Editing an antibody Fv against the fumarate reductase flavoprotein subunit

The surface that the antibody covered on the fumarate reductase flavoprotein subunit combined a patch of strand with neighboring loops. It was largely polar, with glutamates, glutamines, a histidine and a lysine set among glycines and an isoleucine. All structures and binding outcomes described here were computed, with no affinity measurements behind them.

Target sequence: MRKIKTFVALTMVTAAVALTGCSSEKAASYTDGTYTGTSDKGQHAGLKVEVTVKDSKIAEVKVTENQETEGIGSKAIDELPSKIVEKQSTDVDAVSGATKTSDAIKEAVDNALAEAK

Starting antibody, numbered sequentially along each chain: VH: DVQLQESGPSLVKPSQTLSLTCSVTGDSVSSGFWSWIRKFPGNRLEYMGYVSFSGSTYYNPSLKSRISITRDTSKNQYYLDLNSVTTEDTATYYCANGNFTYWGQGTLVTVSA VL: DIVLTQSPATLSVTPGNSVSLSCRASQSILIALHWYQQKSHESPRLLIKAASTLLSGIPSRFSGSGSGTDFTLSINSVETEDFGMYFCQQRFDQPYTFGGGTKLEIK

Predicted complex (target, then binder):
């Protein structure tokens, strides 16, 4: 099954017949929508992201709030969102010189995606 | 065109609580970070703290236990309360947004018997 | 707390001449240093963020440089509207701190 929604009614009588589907990847399934997540692990507290899920995939990542240092943490804010979208994962390399900001973005995105599961 | 404006009493007696309001237009206190800064006689500036978009706060340890920064999102205002003031709290008080691009015009508060 | 030391305390300059204002941090703050102008009876005005980035609307005669512990604000060809106080601020660590200021006055 692609999604774990606790849709556990006596509708077992209508047992799922999703045997005809095809899919190349059965990793975690996200519910479409827009989610937010935060992290205090940056150079400063209060980093917030907005993650858009479309067609069960990460469609967009935006940093919507932060107190990170211009010219330092701002590089991670500019670069990491597109890398996360391209990889479909927060398992991406930190931006050189901006490790704390990179870690905060990853944590905030992970927290947002947890709400999408 | 974001605007911030401080309001409150200009004279406070020692041991009382100093209470100020910052009114914000052109932006929402539900987003970003909202700061208080004060300037003492002799041109020394002190960062006092902030309240964030989530209601989380930061307070300068120098003001520990005396300071409270709160907000009212329905009025689009945020507030400073400074308890147990002394004459050393006489200063011009400023509110400012999180990246300090917008400041209020400042309000002088004198603490005197 | 990170201490910022500004020098000189007062600079007297004839309009048209250039000046440099110094800010030194007690520890490295990388480029997390910001410059403000404050004229009499006004609130501070942010001129330069992150050591060298000029804010929109600030005249190009202002520039900033430095990293680590030593920072400079330069004003090429000072104009009469430039007189007032100048403060540096660090935002590397909380609490954010300000320098003691440099007064720029007409000679």
């Amino acid at each position: 099954m692609r999604k774990i929604k606790t849709f556990v009614a006596l509708t077992m009588v209508t047992a799922a017949v999703a045997l005809t589907g095809c899919s190349s990847e059965k990793a975690a399934s996200y519910t479409d929508g827009t989610y937010t997540g935060t992290s205090d692990k940056g150079q400063h507290a209060g980093l917030k992201v907005e993650v858009t899920v479309k067609d069960s995939k990460i469609a967009e990542v935006k940093v919507t709030e932060n107190q990170e240092t211009e010219g330092i943490g701002s590089k991670a804010i500019d670069e990491l969102p597109s890398k996360i979208v391209e990889k479909q994962s927060t398992d991406v390399d930190a931006v050189s010189g901006a490790t704390k900001t990179s870690d905060a973005i990853k944590e905030a995105v992970d927290n947002a995606l947890a709400e999408a599961k | 065109d974001v605007q911030l404006q401080e309001s409150g009493p200009s004279l406070v007696k020692p041991s009382q609580t100093l209470s100020l309001t910052c009114s914000v237009t052109g932006d929402s206190v539900s987003s970003g970070f909202w700061s208080w800064i004060r300037k003492f006689p002799g041109n020394r500036l002190e960062y006092m703290g902030y309240v964030s978009f989530s209601g989380s706060t930061y307070y300068n340890p120098s003001l520990k236990s005396r300071i409270s920064i709160t907000r009212d999102t329905s009025k689009n205002q945020y507030y400073l309360d400074l308890n147990s003031v002394t004459t050393e709290d006489t200063a011009t008080y400023y509110c400012a947004n999180g990246n300090f691009t917008y400041w209020g015009q400042g309000t002088l508060v004198t603490v005197s018997a | 707390d990170i201490v910022l030391t500004q020098s000189p305390a007062t600079l007297s300059v004839t309009p048209g001449n250039s000046v440099s204002l110094s800010c030194r941090a007690s520890q490295s703050i990388l480029i997390a240093l910001h410059w403000y102008q404050q004229k009499s009876h006004e609130s501070p005005r942010l001129l330069i963020k992150a050591a060298s980035t000029l804010l929109s609307g600030i005249p190009s005669r202002f520039s900033g440089s430095g990293s680590g512990t030593d920072f400079t604000l330069s004003i090429n060809s000072v104009e009469t509207e430039d007189f007032g106080m100048y403060f540096c601020q660090q935002r590397f660590d909380q609490p954010y701190t300000f320098g003691g200021g440099t007064k720029l006055e007409i000679k």

Initially, heavy-chain G32, F33, Y50 and F53 covered the target's strands and nearby Q67. The light chain met the target's loops at H44 and from T69 to I72.

The first design, light-chain A32L in CDR-L1, was predicted to destabilize the complex greatly. Alanine had only grazed target T69, and with leucine the antibody could not be placed reliably. The larger side chain may have lacked room, and the starting antibody remained the parent sequence.

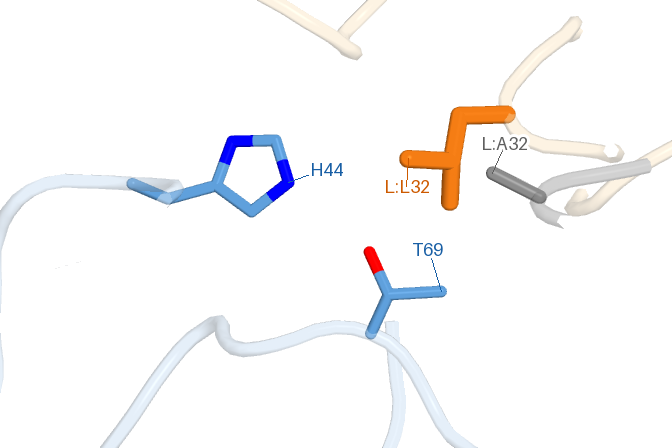
Light-chain A32L is shown near target H44 and T69, with the old side chain gray, the new one orange and target residues blue. In every panel, a dashed line is a polar contact in that particular model; only those that persist from model to model count as bonds in the text.

Heavy-chain Y50L, in CDR-H2, gave a design expected to bind worse. Tyrosine had both rested against target Q67 and hydrogen-bonded to it, whereas leucine hardly reached it. A shorter side chain without a polar group was apparently a poor partner for the glutamine.

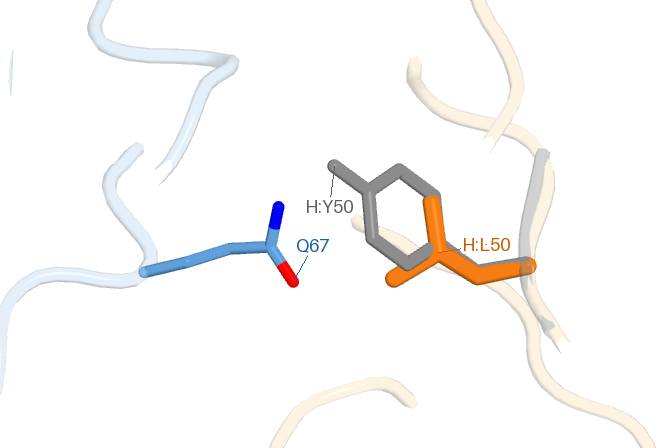
Heavy-chain Y50L is shown beside target Q67, with the old binder laid onto the new pose.

Taken alone, heavy-chain F53L in CDR-H2 was predicted to bind far less tightly than the parent sequence. The phenyl ring had lain across target T38, G46, K48 and E65, while leucine yielded no dependable binding arrangement. Glycine leaves the backbone exposed, which probably suited a flat ring better than a branched side chain.

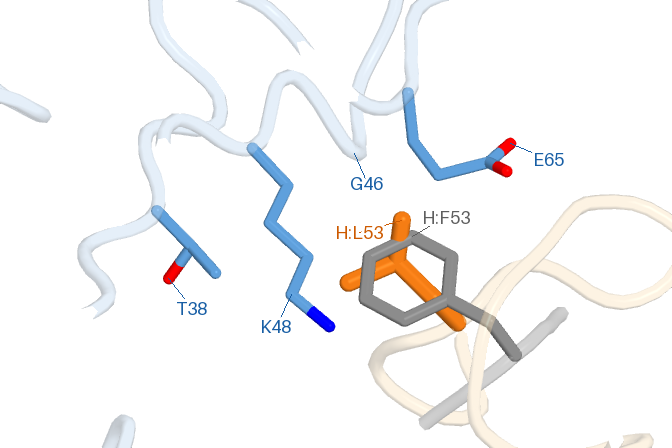
Heavy-chain F53L is shown with target T38, G46, K48 and E65.

In predicted binding, heavy-chain Y50T was a step backward. Threonine kept a hydroxyl but lost tyrosine's hydrogen bond and packing with target Q67, suggesting that reach mattered here. Elsewhere, heavy-chain F33 gained contact with target E65 and light-chain Q94 with target H44, while the backbone of light-chain R91 lost its hydrogen bond to that histidine.

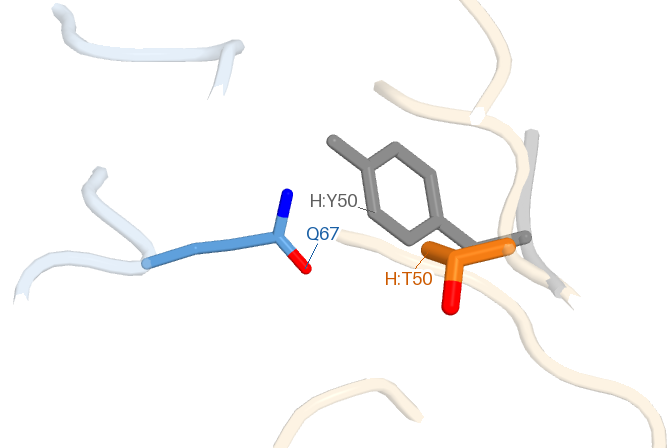
Heavy-chain Y50T appears beside target Q67, with the old binder superimposed on the new pose.

Between the parent sequence and light-chain F92L in CDR-L3, the better predicted binder was the variant. Phenylalanine had only brushed target H44. With leucine, the backbone at this position hydrogen-bonded to target Q43 and H44, and light-chain D93 also bonded to Q43, although heavy-chain F53 lost its packing against target T38. Leucine's side chain cannot form hydrogen bonds, so it probably helped by letting the loop settle against the target. This design became the parent sequence.

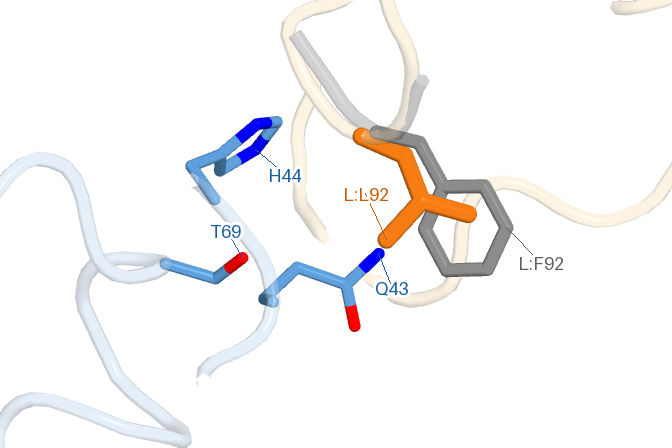
Light-chain F92L is shown with target Q43, H44 and T69.

Heavy-chain F53Y was computed to stabilize the complex. Tyrosine preserved the ring's contacts with target G46, K48 and E65 and added a hydrogen bond to the G46 backbone. Its hydroxyl appeared to satisfy an exposed polar group at no cost in packing. The edit joined light-chain F92L in the parent sequence.

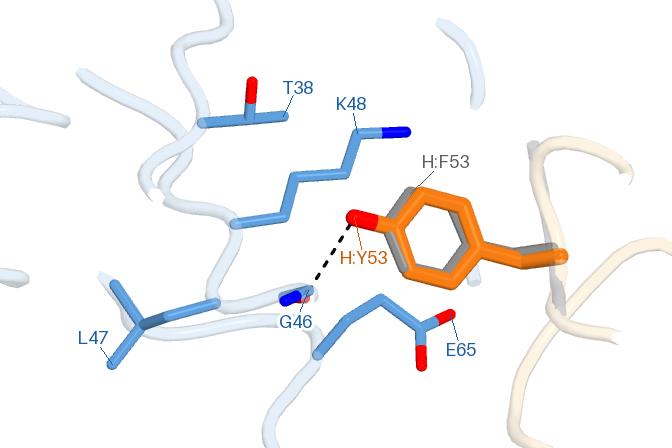
Heavy-chain F53Y is shown with target T38, G46, L47, K48 and E65.

Heavy-chain G32A, in CDR-H1, gave a design expected to bind far worse. Glycine's backbone hydrogen bond to target E65 gave way to a glancing contact. Heavy-chain Y53 gained packing against target T38, but heavy-chain F33 lost it at target N66, and light-chain L92 and D93 lost their bonds to target Q43. Even a methyl group may have been enough to shift the fit of both chains.

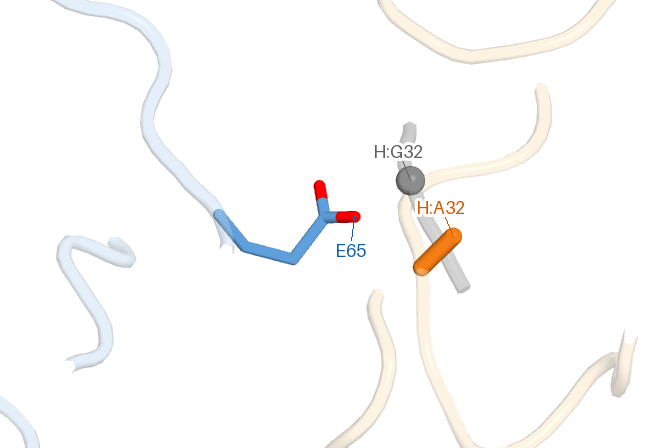
Heavy-chain G32A is shown beside target E65.

As a single edit to the updated parent sequence, light-chain A32L was predicted to bind far less tightly. This time leucine packed against target T69 and I72, where alanine had only skimmed T69, but light-chain D93 lost its hydrogen bond to target Q43. Both attempts suggested that bulk here disturbed the interface, even when it added local contact.

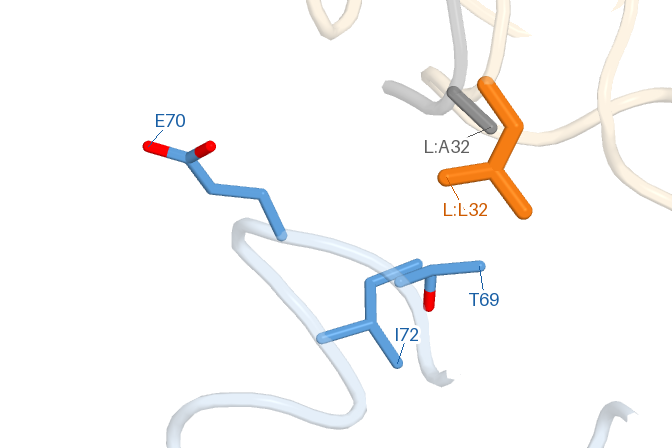
Light-chain A32L is shown with target T69, E70 and I72.

For modelled binding, heavy-chain F33Y in CDR-H1 was a large step backward. Phenylalanine had packed against target G46, N66 and Q67. Tyrosine hydrogen-bonded to the backbone of target A45 and G46 but kept only the Q67 packing, and light-chain Y96 lost its contact with target H44. The same added hydroxyl that helped at heavy-chain position 53 thus seemed to displace useful packing here.

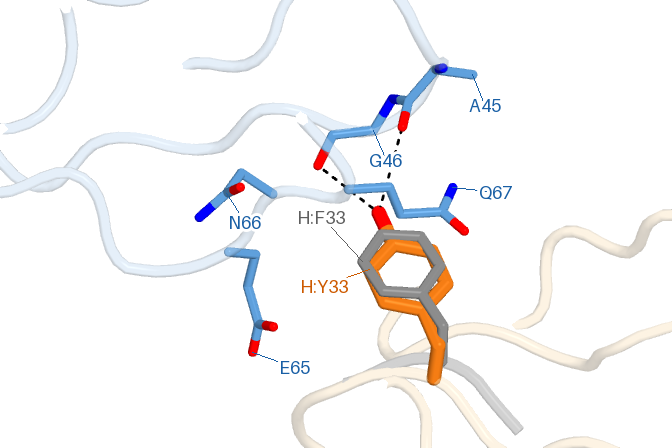
Heavy-chain F33Y is shown with target A45, G46, E65, N66 and Q67.

Of the parent sequence and light-chain L30F in CDR-L1, the better predicted binder was the parent. Both side chains lay against target I72, and the variant gained a salt bridge between light-chain K49 and target E70. These contacts did not explain the decline.

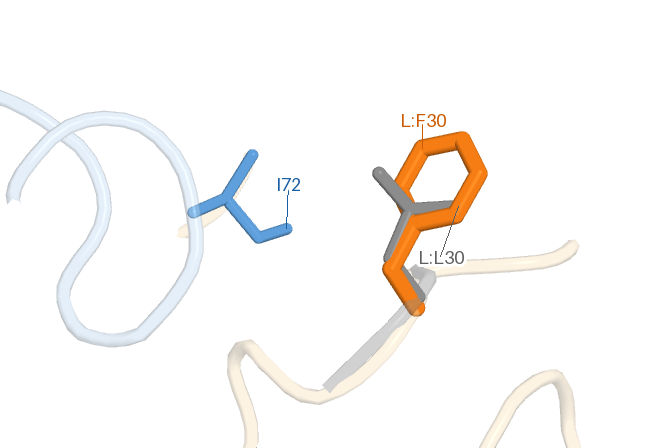
Light-chain L30F is shown beside target I72.

Light-chain A50S, in CDR-L2, left the computed stability of the complex about unchanged. Alanine's packing against target E70 was replaced by a hydrogen bond to that residue's backbone, and light-chain K49 formed a salt bridge with it. The new polar contacts may only have repaid the cost of shedding water. The edit was not carried forward.

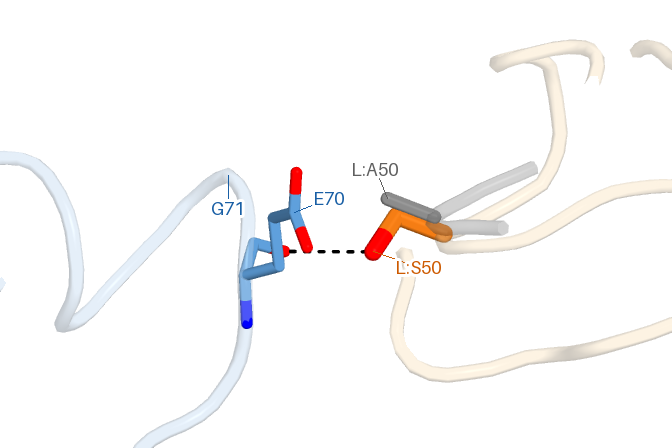
Light-chain A50S is shown with target E70 and G71.

Light-chain D93N, in CDR-L3, gave a design expected to bind about as well as the parent sequence. Aspartate and asparagine both hydrogen-bonded to target Q43, so the negative charge appeared dispensable. Aspartate was retained.

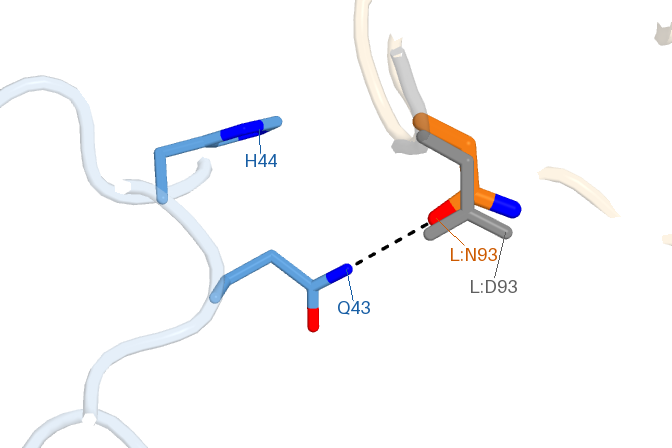
Light-chain D93N is shown with target Q43 and H44.

On its own, heavy-chain S30D in CDR-H1 was predicted to bind about as tightly as the parent sequence. Neither residue made lasting contact with the target, which probably left the added charge little to act on. Serine stayed.

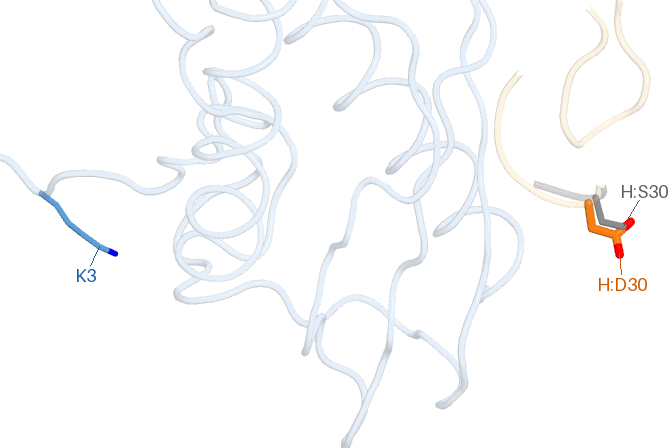
Heavy-chain S30D is shown with target K3.

In predicted binding, heavy-chain Y53K was a major setback. Tyrosine had supplied both packing on the strands and a hydrogen bond to target G46, whereas lysine gave no trustworthy placement. Losing the ring probably hurt, and a positive charge near target K48 may have added repulsion despite the neighboring E65.

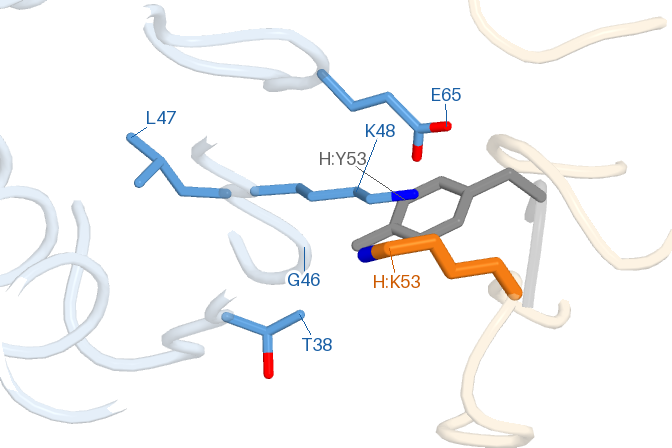
Heavy-chain Y53K is shown with target T38, G46, L47, K48 and E65.

Between the parent sequence and heavy-chain Y53R, the parent was by far the better predicted binder. With arginine, too, the position of the antibody was uncertain. Its flat, charged tip on a flexible stem seemed unable to replace tyrosine's ring across target G46, K48 and E65.

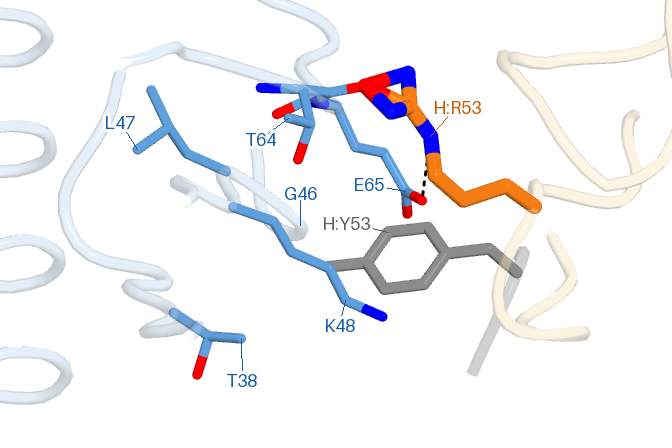
Heavy-chain Y53R is shown with target T38, G46, L47, K48, T64 and E65.

Heavy-chain Y53H was computed to destabilize the complex severely. Histidine kept the hydrogen bond to the target G46 backbone and the contacts with target K48 and E65, but no longer packed on G46. The bond was apparently insufficient without a larger, more hydrophobic ring covering the glycine.

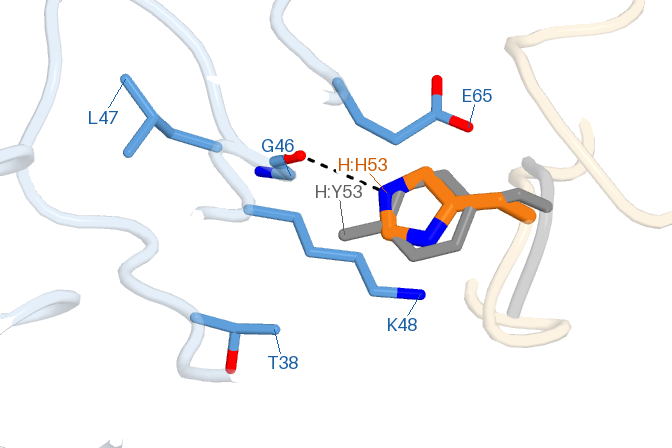
Heavy-chain Y53H is shown with target T38, G46, L47, K48 and E65.

Light-chain L92P gave a design expected to bind far worse. The backbone hydrogen bonds to target Q43 and H44 disappeared, leaving only faint contact with them and with T69. Light-chain I31, D93 and Y96 also lost their respective contacts with target I72, Q43 and H44. Proline lacks an amide hydrogen and restricts the backbone, so it probably distorted the loop.

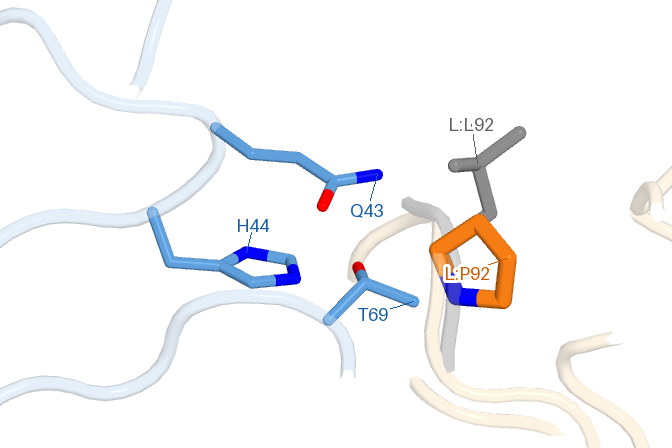
Light-chain L92P is shown with target Q43, H44 and T69.

The best design overall carried light-chain F92L and heavy-chain F53Y. It was predicted to bind far better than the starting antibody, and its interface was modelled with confidence.

Final sequence: VH: DVQLQESGPSLVKPSQTLSLTCSVTGDSVSSGFWSWIRKFPGNRLEYMGYVSYSGSTYYNPSLKSRISITRDTSKNQYYLDLNSVTTEDTATYYCANGNFTYWGQGTLVTVSA VL: DIVLTQSPATLSVTPGNSVSLSCRASQSILIALHWYQQKSHESPRLLIKAASTLLSGIPSRFSGSGSGTDFTLSINSVETEDFGMYFCQQRLDQPYTFGGGTKLEIK

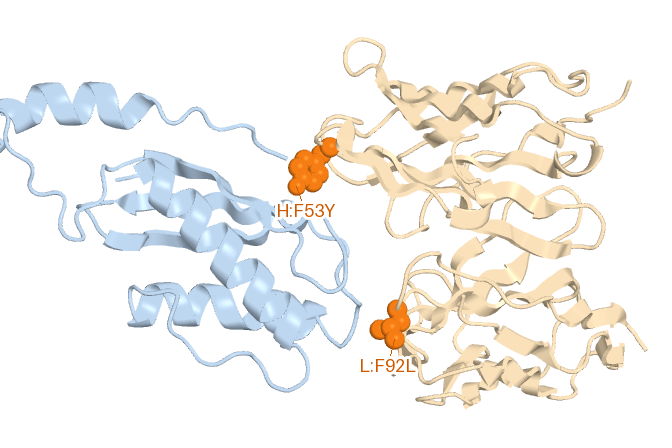
The whole final complex is shown with the target pale blue, the binder pale orange and the side chains of light-chain F92L and heavy-chain F53Y as orange spheres.

On the heavy chain, the predictions favored aromatic side chains fitted to the target's strands and adjoining loop. Position 53 did best with tyrosine, covering target G46, K48 and E65 while bonding to the G46 backbone. Position 50 favored tyrosine to reach target Q67, position 33 phenylalanine without a hydroxyl, and position 32 glycine with its backbone bond to target E65.

On the light chain, they favored leucine at 92, allowing backbone bonds to target Q43 and H44, and either aspartate or asparagine at 93 to meet Q43. Leucine at 30 suited target I72, alanine suited position 32, and alanine or serine served at 50 beside target E70. The changes to avoid, by these predictions, were added bulk at position 32 of either chain or at light-chain 30, proline at light-chain 92, smaller or positively charged replacements for heavy-chain Y53, and new heavy-chain hydrogen bonds bought at the expense of aromatic packing.